Scientist: The binder covers a surface where a helix, a strand and neighbouring loops meet on an SRPBCC domain-containing protein from Actinomycetes.

The target sequence is: MTIVHDDHPTPDGPTPASTRHVTRVAAPTERVFWAFVNLDLVKPKDHNLLEVPIEETVVEPRPGGAILDRGTDGSTCHWGTVETFEPPHRFAFRWHIGPDWQVSADPGRSSLVDVRFEPEGDGTLVTLTHLELDRHGEDWEDLRRSVDTDNGWPLYLARLEAAATADGDA

The starting 81-residue minibinder is: MSYIEEKVEYLLENFDEFSHRRLKTQIEFLAVAIENALEREPSEAAEELLRFLREFLERYDSEEQEEIRAEFRERLEEYAR

Modelled complex:
């Protein structure tokens, strides 16, 4: 019997409320950590809930800190909240964007993105786990599917690798 | 070059492009990085920079931001020398 589904979920069980992505970045751990938290380098500008282009993405580097996009007209989208900020090994944040691609005002309708950075040889092993996706309520499976596509977390991790290994860049 | 030195260069190279909020968070990133480094190895230069960054952060929301940015840039340039 051939398993129709791929690498992660069980073929016949309930959809897991989490997803996990692992990549190795050929750079020292401190450089990789700070490249990730500097989300202007990692988050694609077309991943945008504002009515105008994103001018900057801001991360306030402490528990409870805001993660927000600021638009060219001064509007803001507060799409994340820092939960853990432990450089250079761990950055975790609440994800407030639901399956309808809107930010929920209900803090209970949020999931957890937990990113870990561990030295591995002369590089860094990055493990991104997006947990508690079912807390978004109805259609949470659609959100899980979306962040697993090549336009989701894999794109963020590819951009991280580019940012962390580029010559002369911060 | 240490991460601290790389970050100071990054701040100087992009200084005029950062909004007030982004500059503040980049300074906070640097302060956290220095605190971690000092836990591993004492450094008089790093302690002095950290004291300056903390002073800047205390003033930033309460004073004329363009004047504070100019003062901060000058102090960062002195450190990078």
């Amino acid at each position: 019997m051939t398993i129709v589904h791929d690498d992660h979920p069980t073929p016949d069980g309930p959809t897991p409320a989490s997803t996990r992505h692992v990549t190795r970045v050929a750079a020292p751990t401190e450089r990789v950590f700070w490249a990730f938290v500097n989300l202007d380098l990692v988050k694609p500008k077309d991943h945008n809930l504002l009515e105008v282009p994103i001018e900057e993405t801001v991360v306030e580097p402490r528990p409870g800190g805001a993660i927000l996009d600021r638009g060219t007209d001064g509007s803001t989208c507060h799409w994340g909240t820092v939960e853990t900020f432990e450089p250079p090994h761990r950055f975790a944040f609440r994800w407030h964007i639901g399956p309808d691609w809107q930010v929920s005002a209900d803090p209970g309708r949020s999931s957890l993105v937990d990113v870990r950075f561990e030295p591995e040889g002369d590089g860094t092993l990055v493990t991104l786990t997006h947990l508690e996706l079912d807390r978004h309520g109805e259609d949470w499976e659609d959100l899980r599917r979306s962040v697993d596509t090549d336009n989701g977390w894999p794109l963020y991790l590819a951009r991280l690798e580019a940012a962390a290994t580029a010559d002369g860049d911060a | 070059m240490s991460y601290i030195e790389e970050k100071v260069e990054y701040l100087l190279e992009n200084f005029d492009e950062f909004s007030h909020r982004r500059l503040k968070t980049q300074i906070e990133f640097l302060a956290v990085a220095i605190e971690n480094a000092l836990e591993r190895e004492p450094s008089e230069a790093a302690e002095e920079l950290l004291r300056f960054l903390r002073e800047f952060l205390e003033r930033y929301d309460s004073e004329e931001q363009e004047e504070i940015r100019a003062e901060f840039r000058e102090r960062l340039e002195e450190y990078a020398r």

What holds them together?

Colleague: The binder's second helix lays Phe29, Val32 and Ala33 against target Trp34, with salt bridges nearby. Every structure and outcome here is computed, with no affinity measurement behind it.

Scientist: Does changing binder phenylalanine 29 to isoleucine and alanine 33 to lysine make a better or worse binder? Besides Trp34, Phe29 touches target Val37 and Pro61.

Colleague: A worse one, by prediction, with no reliable pose. Losing the ring or crowding a charge against target Trp34 could be responsible.

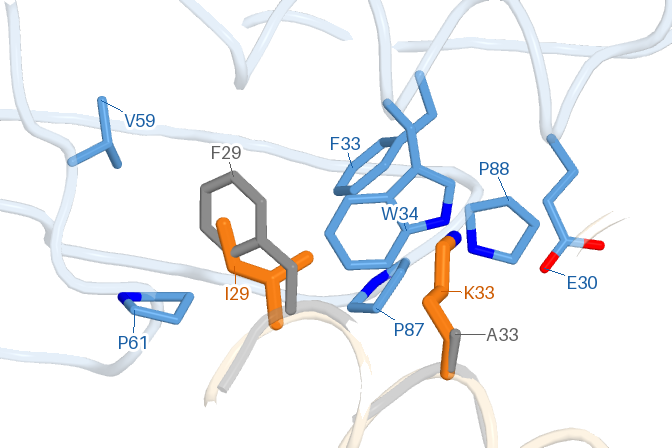
Phenylalanine 29 to isoleucine and alanine 33 to lysine on the earlier pose, with old side chains gray, new ones orange, and target residues including Trp34 blue. In every panel, a dashed line is a polar contact in that particular model; the text goes by what most predictions agree on, which may be fewer bonds.

Scientist: Is tyrosine 3 to leucine with asparagine 36 to methionine an improvement? Tyr3, in the first helix, touches target Glu30 and Trp34; Asn36 hydrogen-bonds to target Pro87's backbone.

Colleague: No, it is predicted on par, so the start remains the current lead. Leu3 keeps both contacts, and Met36 lies against target Glu30, Pro87 and Pro88, perhaps offsetting the lost bond.

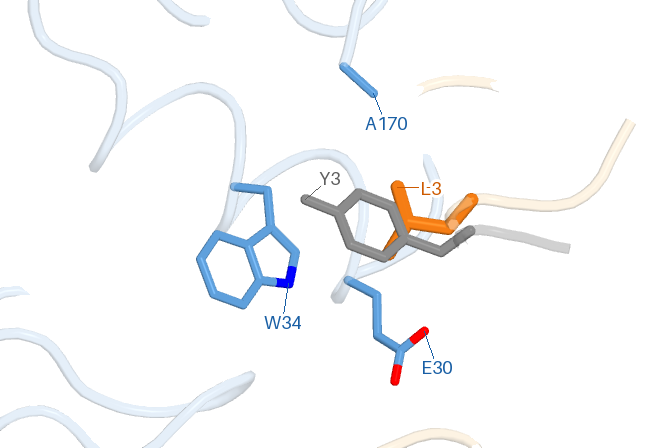
Tyrosine 3 to leucine beside target Glu30 and Trp34.

Scientist: Should tyrosine 3 to aspartate with alanine 33 to glutamate leave binding intact? Both originals touch target Trp34.

Colleague: Expect a change for the worse. No dependable pose emerges; the added acids may be repelled by target Glu30.

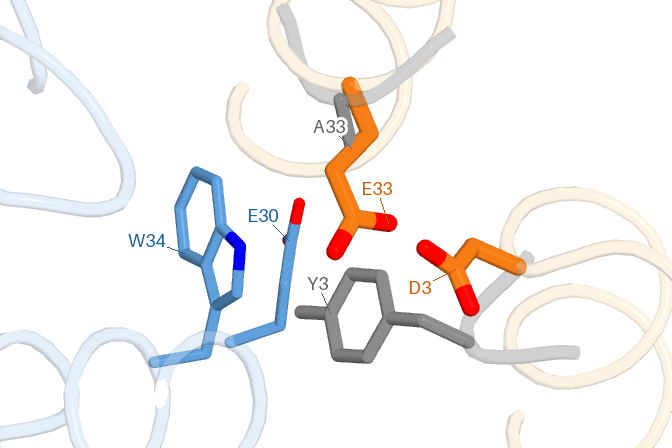
Tyrosine 3 to aspartate and alanine 33 to glutamate near target Glu30 and Trp34.

Scientist: At those same Trp34 contacts, would tyrosine 3 to glutamate with alanine 33 to isoleucine be preferred?

Colleague: No, the current lead is predicted to bind better. The placement is uncertain, but charge repulsion at position 3 or crowding at 33 is plausible.

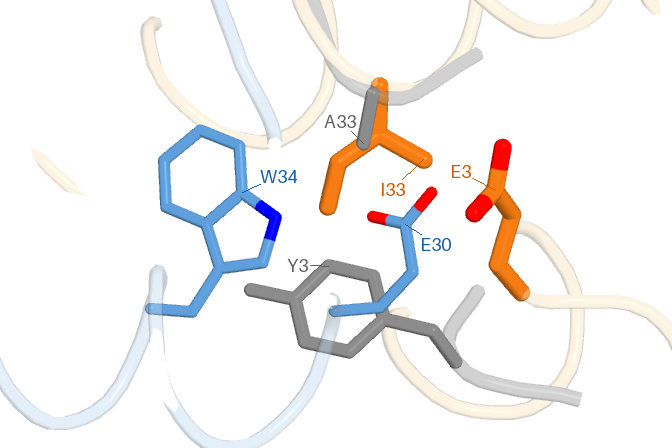
Tyrosine 3 to glutamate and alanine 33 to isoleucine near target Glu30 and Trp34.

Scientist: Summarise the effect of glutamate 28 to glutamine with phenylalanine 29 to leucine. Both originals touch target Pro61, and Glu28 pairs with target Arg62.

Colleague: Reduced predicted binding, without a settled pose. Glutamine cannot form the salt bridge and leucine offers less surface, so either may contribute.

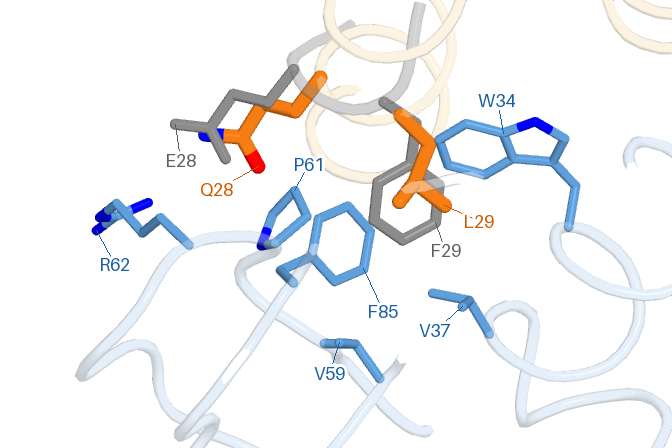
Glutamate 28 to glutamine and phenylalanine 29 to leucine near target Pro61 and Arg62.

Scientist: Does glutamine 26 to arginine with asparagine 36 to leucine hurt or help? Gln26 grazes target Asn38, and Asn36 bonds to target Pro87.

Colleague: It hurts in the prediction. Leucine's side chain cannot make that hydrogen bond, but without a trustworthy pose the cause stays open.

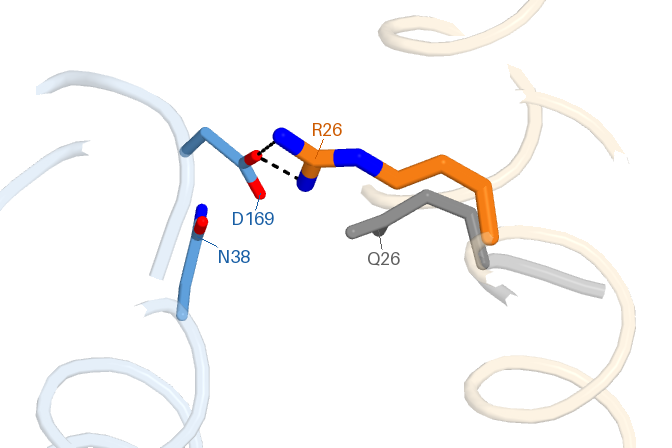
Glutamine 26 to arginine near target Asn38 and Asp169.

Scientist: Does arginine 22 to lysine with valine 32 to alanine make a better or worse binder? Arg22 pairs with target Asp40; Val32 touches target Trp34 and Pro87.

Colleague: A better one, as modelled, and it becomes the current lead. Ala32 retains only Trp34. Lys22 keeps the salt bridge, lies along target Glu56 and Val58, and hydrogen-bonds to Asn38 and the Thr57 backbone. Those additions may explain the gain, though neither mutation is tested alone.

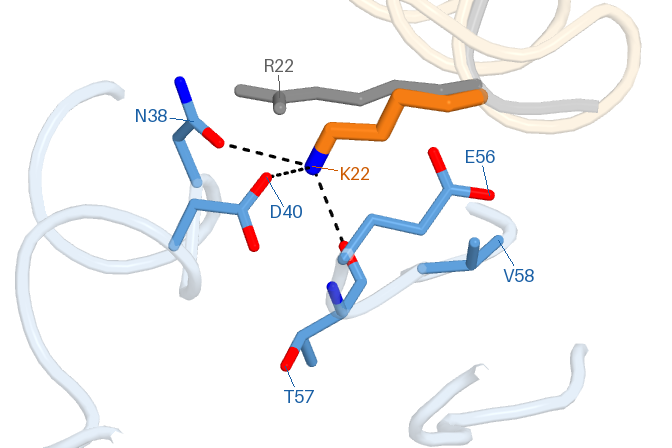
Arginine 22 to lysine among target Asn38, Asp40 and Thr57.

Scientist: Is lysine 22 to glutamate with alanine 32 to leucine an improvement? That replaces those partners of target Asp40 and Trp34.

Colleague: No, it is a large predicted step backward, with no credible pose. An acid between target Asp40 and Glu56 is probably repelled; leucine's share is unknown.

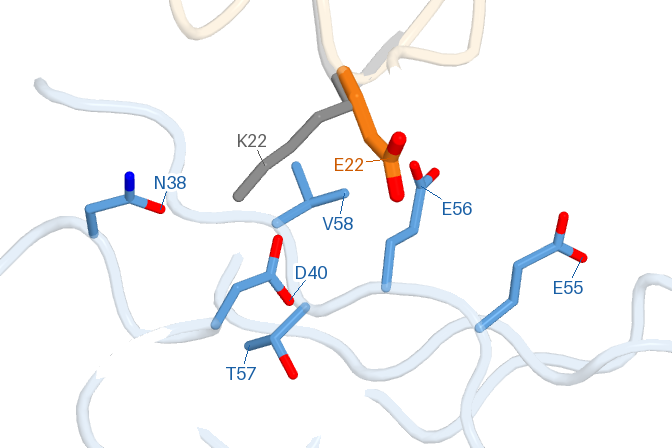
Lysine 22 to glutamate, overlaid on the earlier pose near target Asp40 and Glu56.

Scientist: Should serine 19 to asparagine with asparagine 36 to glutamate change binding? Ser19, in a loop, hydrogen-bonds to target Glu56; Asn36 now only brushes target Glu30, Pro87 and Pro88.

Colleague: Yes, for the worse, by prediction. Asn19 merely skims target Glu55, Glu36 meets target Pro87, and the binder shifts, breaking its Arg21 salt bridge to target Glu60. Losing the serine's anchor may contribute.

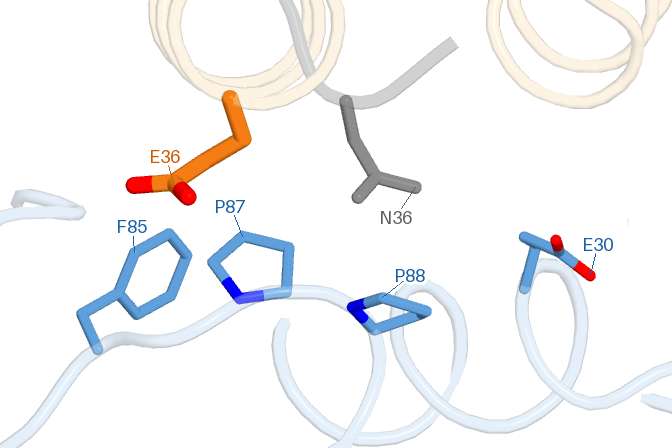
Asparagine 36 to glutamate near target Glu30 and Pro87.

Scientist: Would tyrosine 3 to isoleucine with asparagine 36 to arginine be preferred? Tyr3 rests on target Glu30 and Trp34, while Asn36 makes only those glancing contacts.

Colleague: Yes, it is predicted to bind far better and becomes the current lead. Ile3 meets target Glu30 and Arg31, Arg36 covers target Pro87 and Pro88, and binder Lys7 reaches Trp34. A positive charge near Glu30 may help, but the credit belongs to the pair.

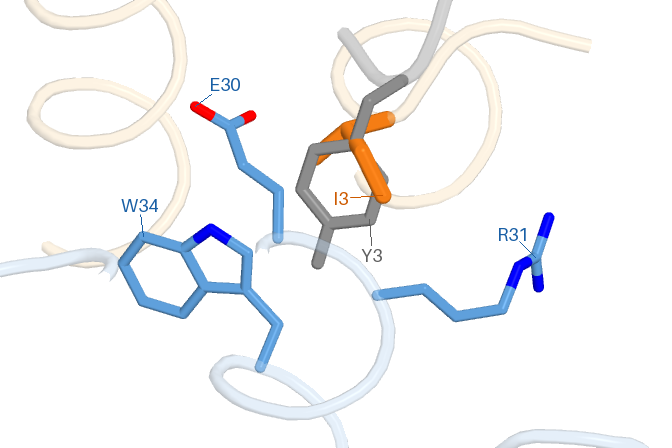
Tyrosine 3 to isoleucine beside target Glu30, Arg31 and Trp34.

Scientist: What follows from glutamate 6 to arginine, alanine 32 to proline and alanine 33 to serine? Glu6 pairs with target Arg31, and both alanines touch target Trp34.

Colleague: Greatly reduced predicted binding, and no reliable placement. Arginine probably repels Arg31, while proline may distort the binder's second helix.

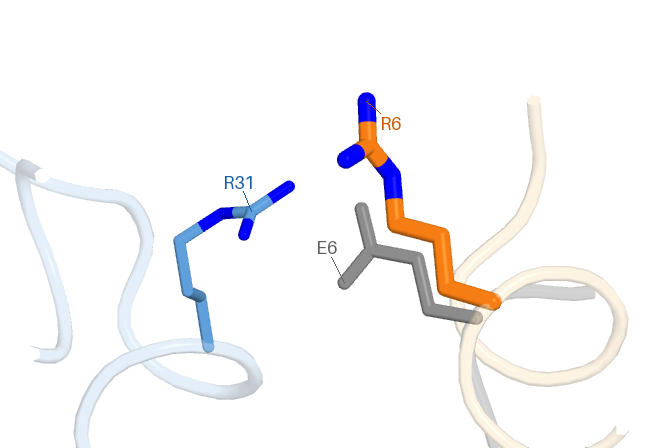
Glutamate 6 to arginine, overlaid on the earlier pose beside target Arg31.

Scientist: Do methionine 1 to arginine, glutamate 17 to arginine and threonine 25 to glutamine hurt or help? Met1 has no lasting contact, Glu17 grazes target Glu56, and Thr25 touches target Val59 and Glu60.

Colleague: They help predicted binding, and all three join the current lead. Arg1's backbone bonds to target Arg31. Arg17 forms a salt bridge with target Glu55 and bonds to its backbone, while Gln25 bonds to target Val59's backbone. Together they seem to secure the interface's edges.

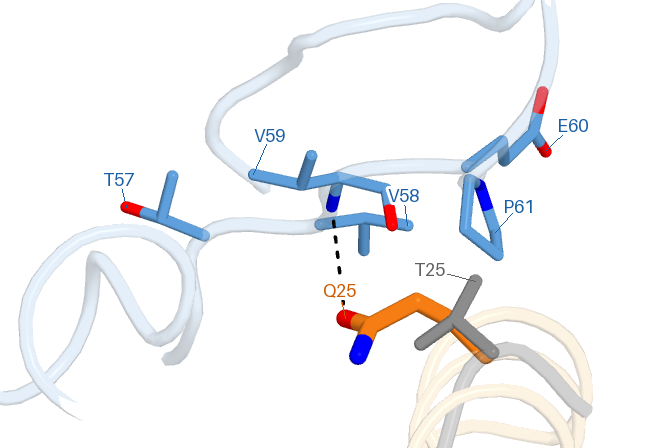
Threonine 25 to glutamine along target Val58 and Val59.

Scientist: Is the binder better or worse with glutamine 26 to arginine and phenylalanine 29 to tryptophan? Gln26 now bonds to target Asn38; Phe29 nestles among target Trp34, Val37, Val59, Pro61 and Phe85.

Colleague: Far worse, as computed. Trp29 bonds to target Val59's backbone but loses Phe85, and Arg26 hardly reaches Asn38. The added bulk may drive the accompanying shift in pose, in which binder Arg1 and Arg17 lose hydrogen bonds.

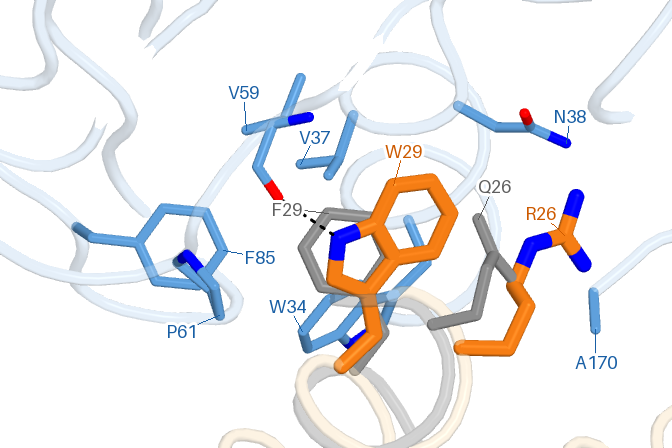
Glutamine 26 to arginine and phenylalanine 29 to tryptophan near target Trp34 and Asn38.

Scientist: Do glutamate 28 to glutamine, phenylalanine 29 to tryptophan and alanine 32 to isoleucine improve on the current lead? The originals contact target Arg62, that hydrophobic pocket and Trp34, respectively.

Colleague: No, they are predicted on par and are not kept. The Arg62 salt bridge goes, Trp29 bonds to target Val59's backbone, and Ile32 touches target Trp34, Pro61 and Phe85, possibly compensating.

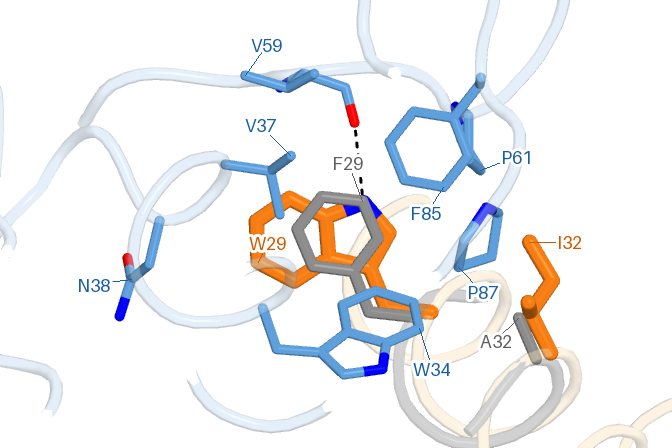
Phenylalanine 29 to tryptophan and alanine 32 to isoleucine near target Trp34 and Phe85.

Scientist: Should binding stay intact with glutamate 28 to glutamine, phenylalanine 29 to tryptophan and glutamate 55 to serine? The binder's own Glu55, in its third helix, has no steady target partner.

Colleague: Expect it to become far worse, with no convincing pose. That suggests Ile32 compensates in the previous trial, although Ser55 could do harm itself.

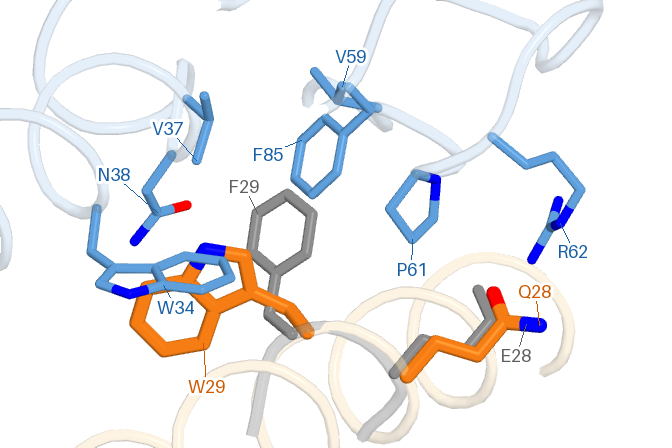
Glutamate 28 to glutamine and phenylalanine 29 to tryptophan, overlaid on the earlier pose near target Pro61 and Arg62.

Scientist: Would isoleucine 4 to valine, lysine 7 to leucine and arginine 21 to glutamate be preferred? Ile4 lacks steady contacts, Lys7 touches target Trp34, and Arg21 meets target Glu60 and Leu68.

Colleague: No, the current lead binds better in the prediction. Leu7 keeps Trp34, and Glu21 pairs with target Arg70 instead. That new salt bridge apparently cannot offset the losses, which include hydrogen bonds from binder Arg1 and Arg17.

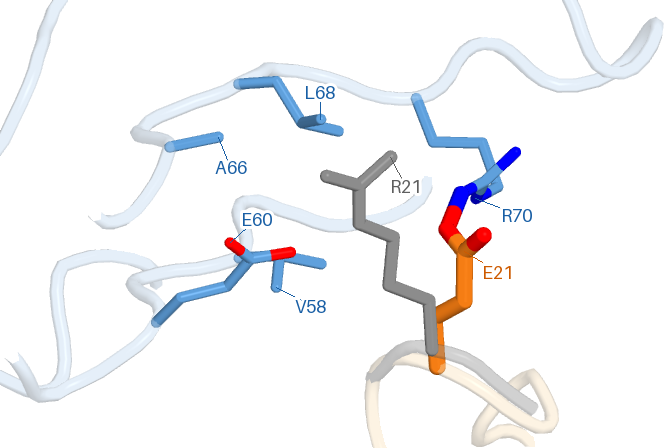
Arginine 21 to glutamate near target Glu60, Leu68 and Arg70.

Scientist: Summarise phenylalanine 29 to tryptophan with arginine 81 to glutamine. Phe29 fills the target's pocket; Arg81, at the binder's end, makes no stable contact.

Colleague: Sharply reduced predicted binding, with the pose unresolved. An oversized tryptophan is the likelier cause, though it is not isolated.

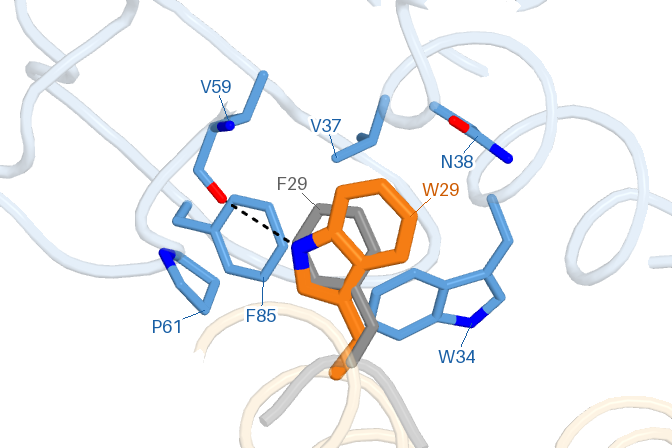
Phenylalanine 29 to tryptophan among target Trp34, Val59 and Phe85.

Scientist: Does glutamate 28 to histidine with phenylalanine 29 to leucine hurt or help? Again, the originals engage target Arg62 and the pocket.

Colleague: It hurts predicted binding badly. His28 keeps target Pro61 but loses the salt bridge, and Leu29 misses target Val59. Binder Gln25 also loses its bond there, suggesting a looser hold on the strand.

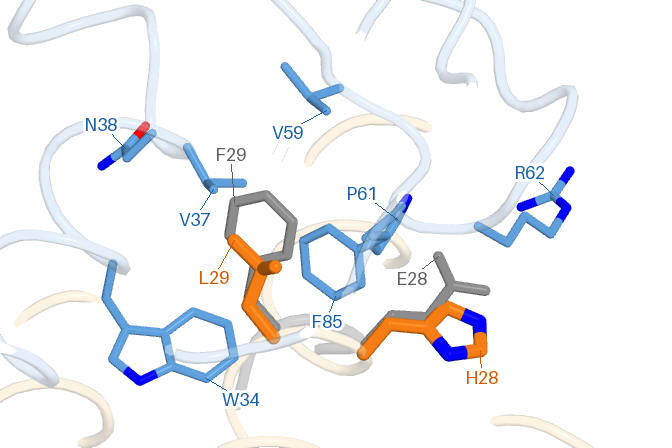
Glutamate 28 to histidine and phenylalanine 29 to leucine near target Val59 and Arg62.

Scientist: Which design is best overall?

Colleague: The one carrying Arg1, Ile3, Arg17, Lys22, Gln25, Ala32 and Arg36, predicted to bind far better than the start. Its sequence is: RSIIEEKVEYLLENFDRFSHRKLKQQIEFLAAAIERALEREPSEAAEELLRFLREFLERYDSEEQEEIRAEFRERLEEYAR

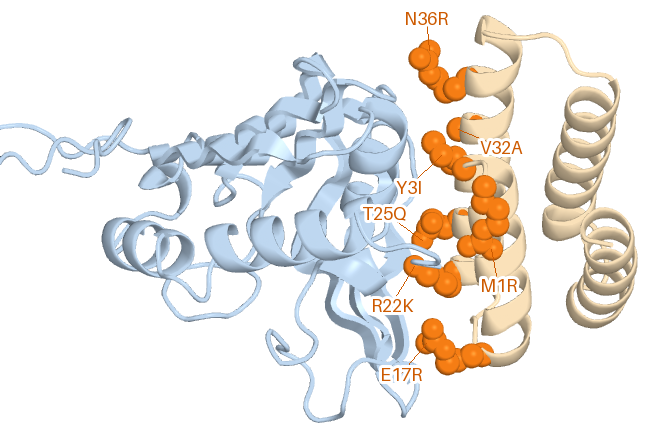
The final complex, with target pale blue, binder pale orange and mutated side chains as orange spheres.

Scientist: So what does this target want from a binder?

Colleague: The predictions favor a hydrophobic centre, with binder Phe29 in the pocket and Ile3, Ala32 and Ala33 against target Trp34. Around it, they favor positive side chains facing the target's acids: Arg17 to Glu55, Arg21 to Glu60, Lys22 to Asp40 and Arg36 to Glu30. Binder Glu6 and Glu28 answer target Arg31 and Arg62, while binder Ser19 and Gln25 hydrogen-bond to the target's strand.

They disfavor acids at binder positions 3, 21, 22 and 36, arginine at 6 or 26, proline at 32 and larger residues at 33. Replacing Phe29 fares worse except when tryptophan comes with Ile32 and Gln28, and that only draws level. Because the mutations come in groups, each single-position preference remains an inference.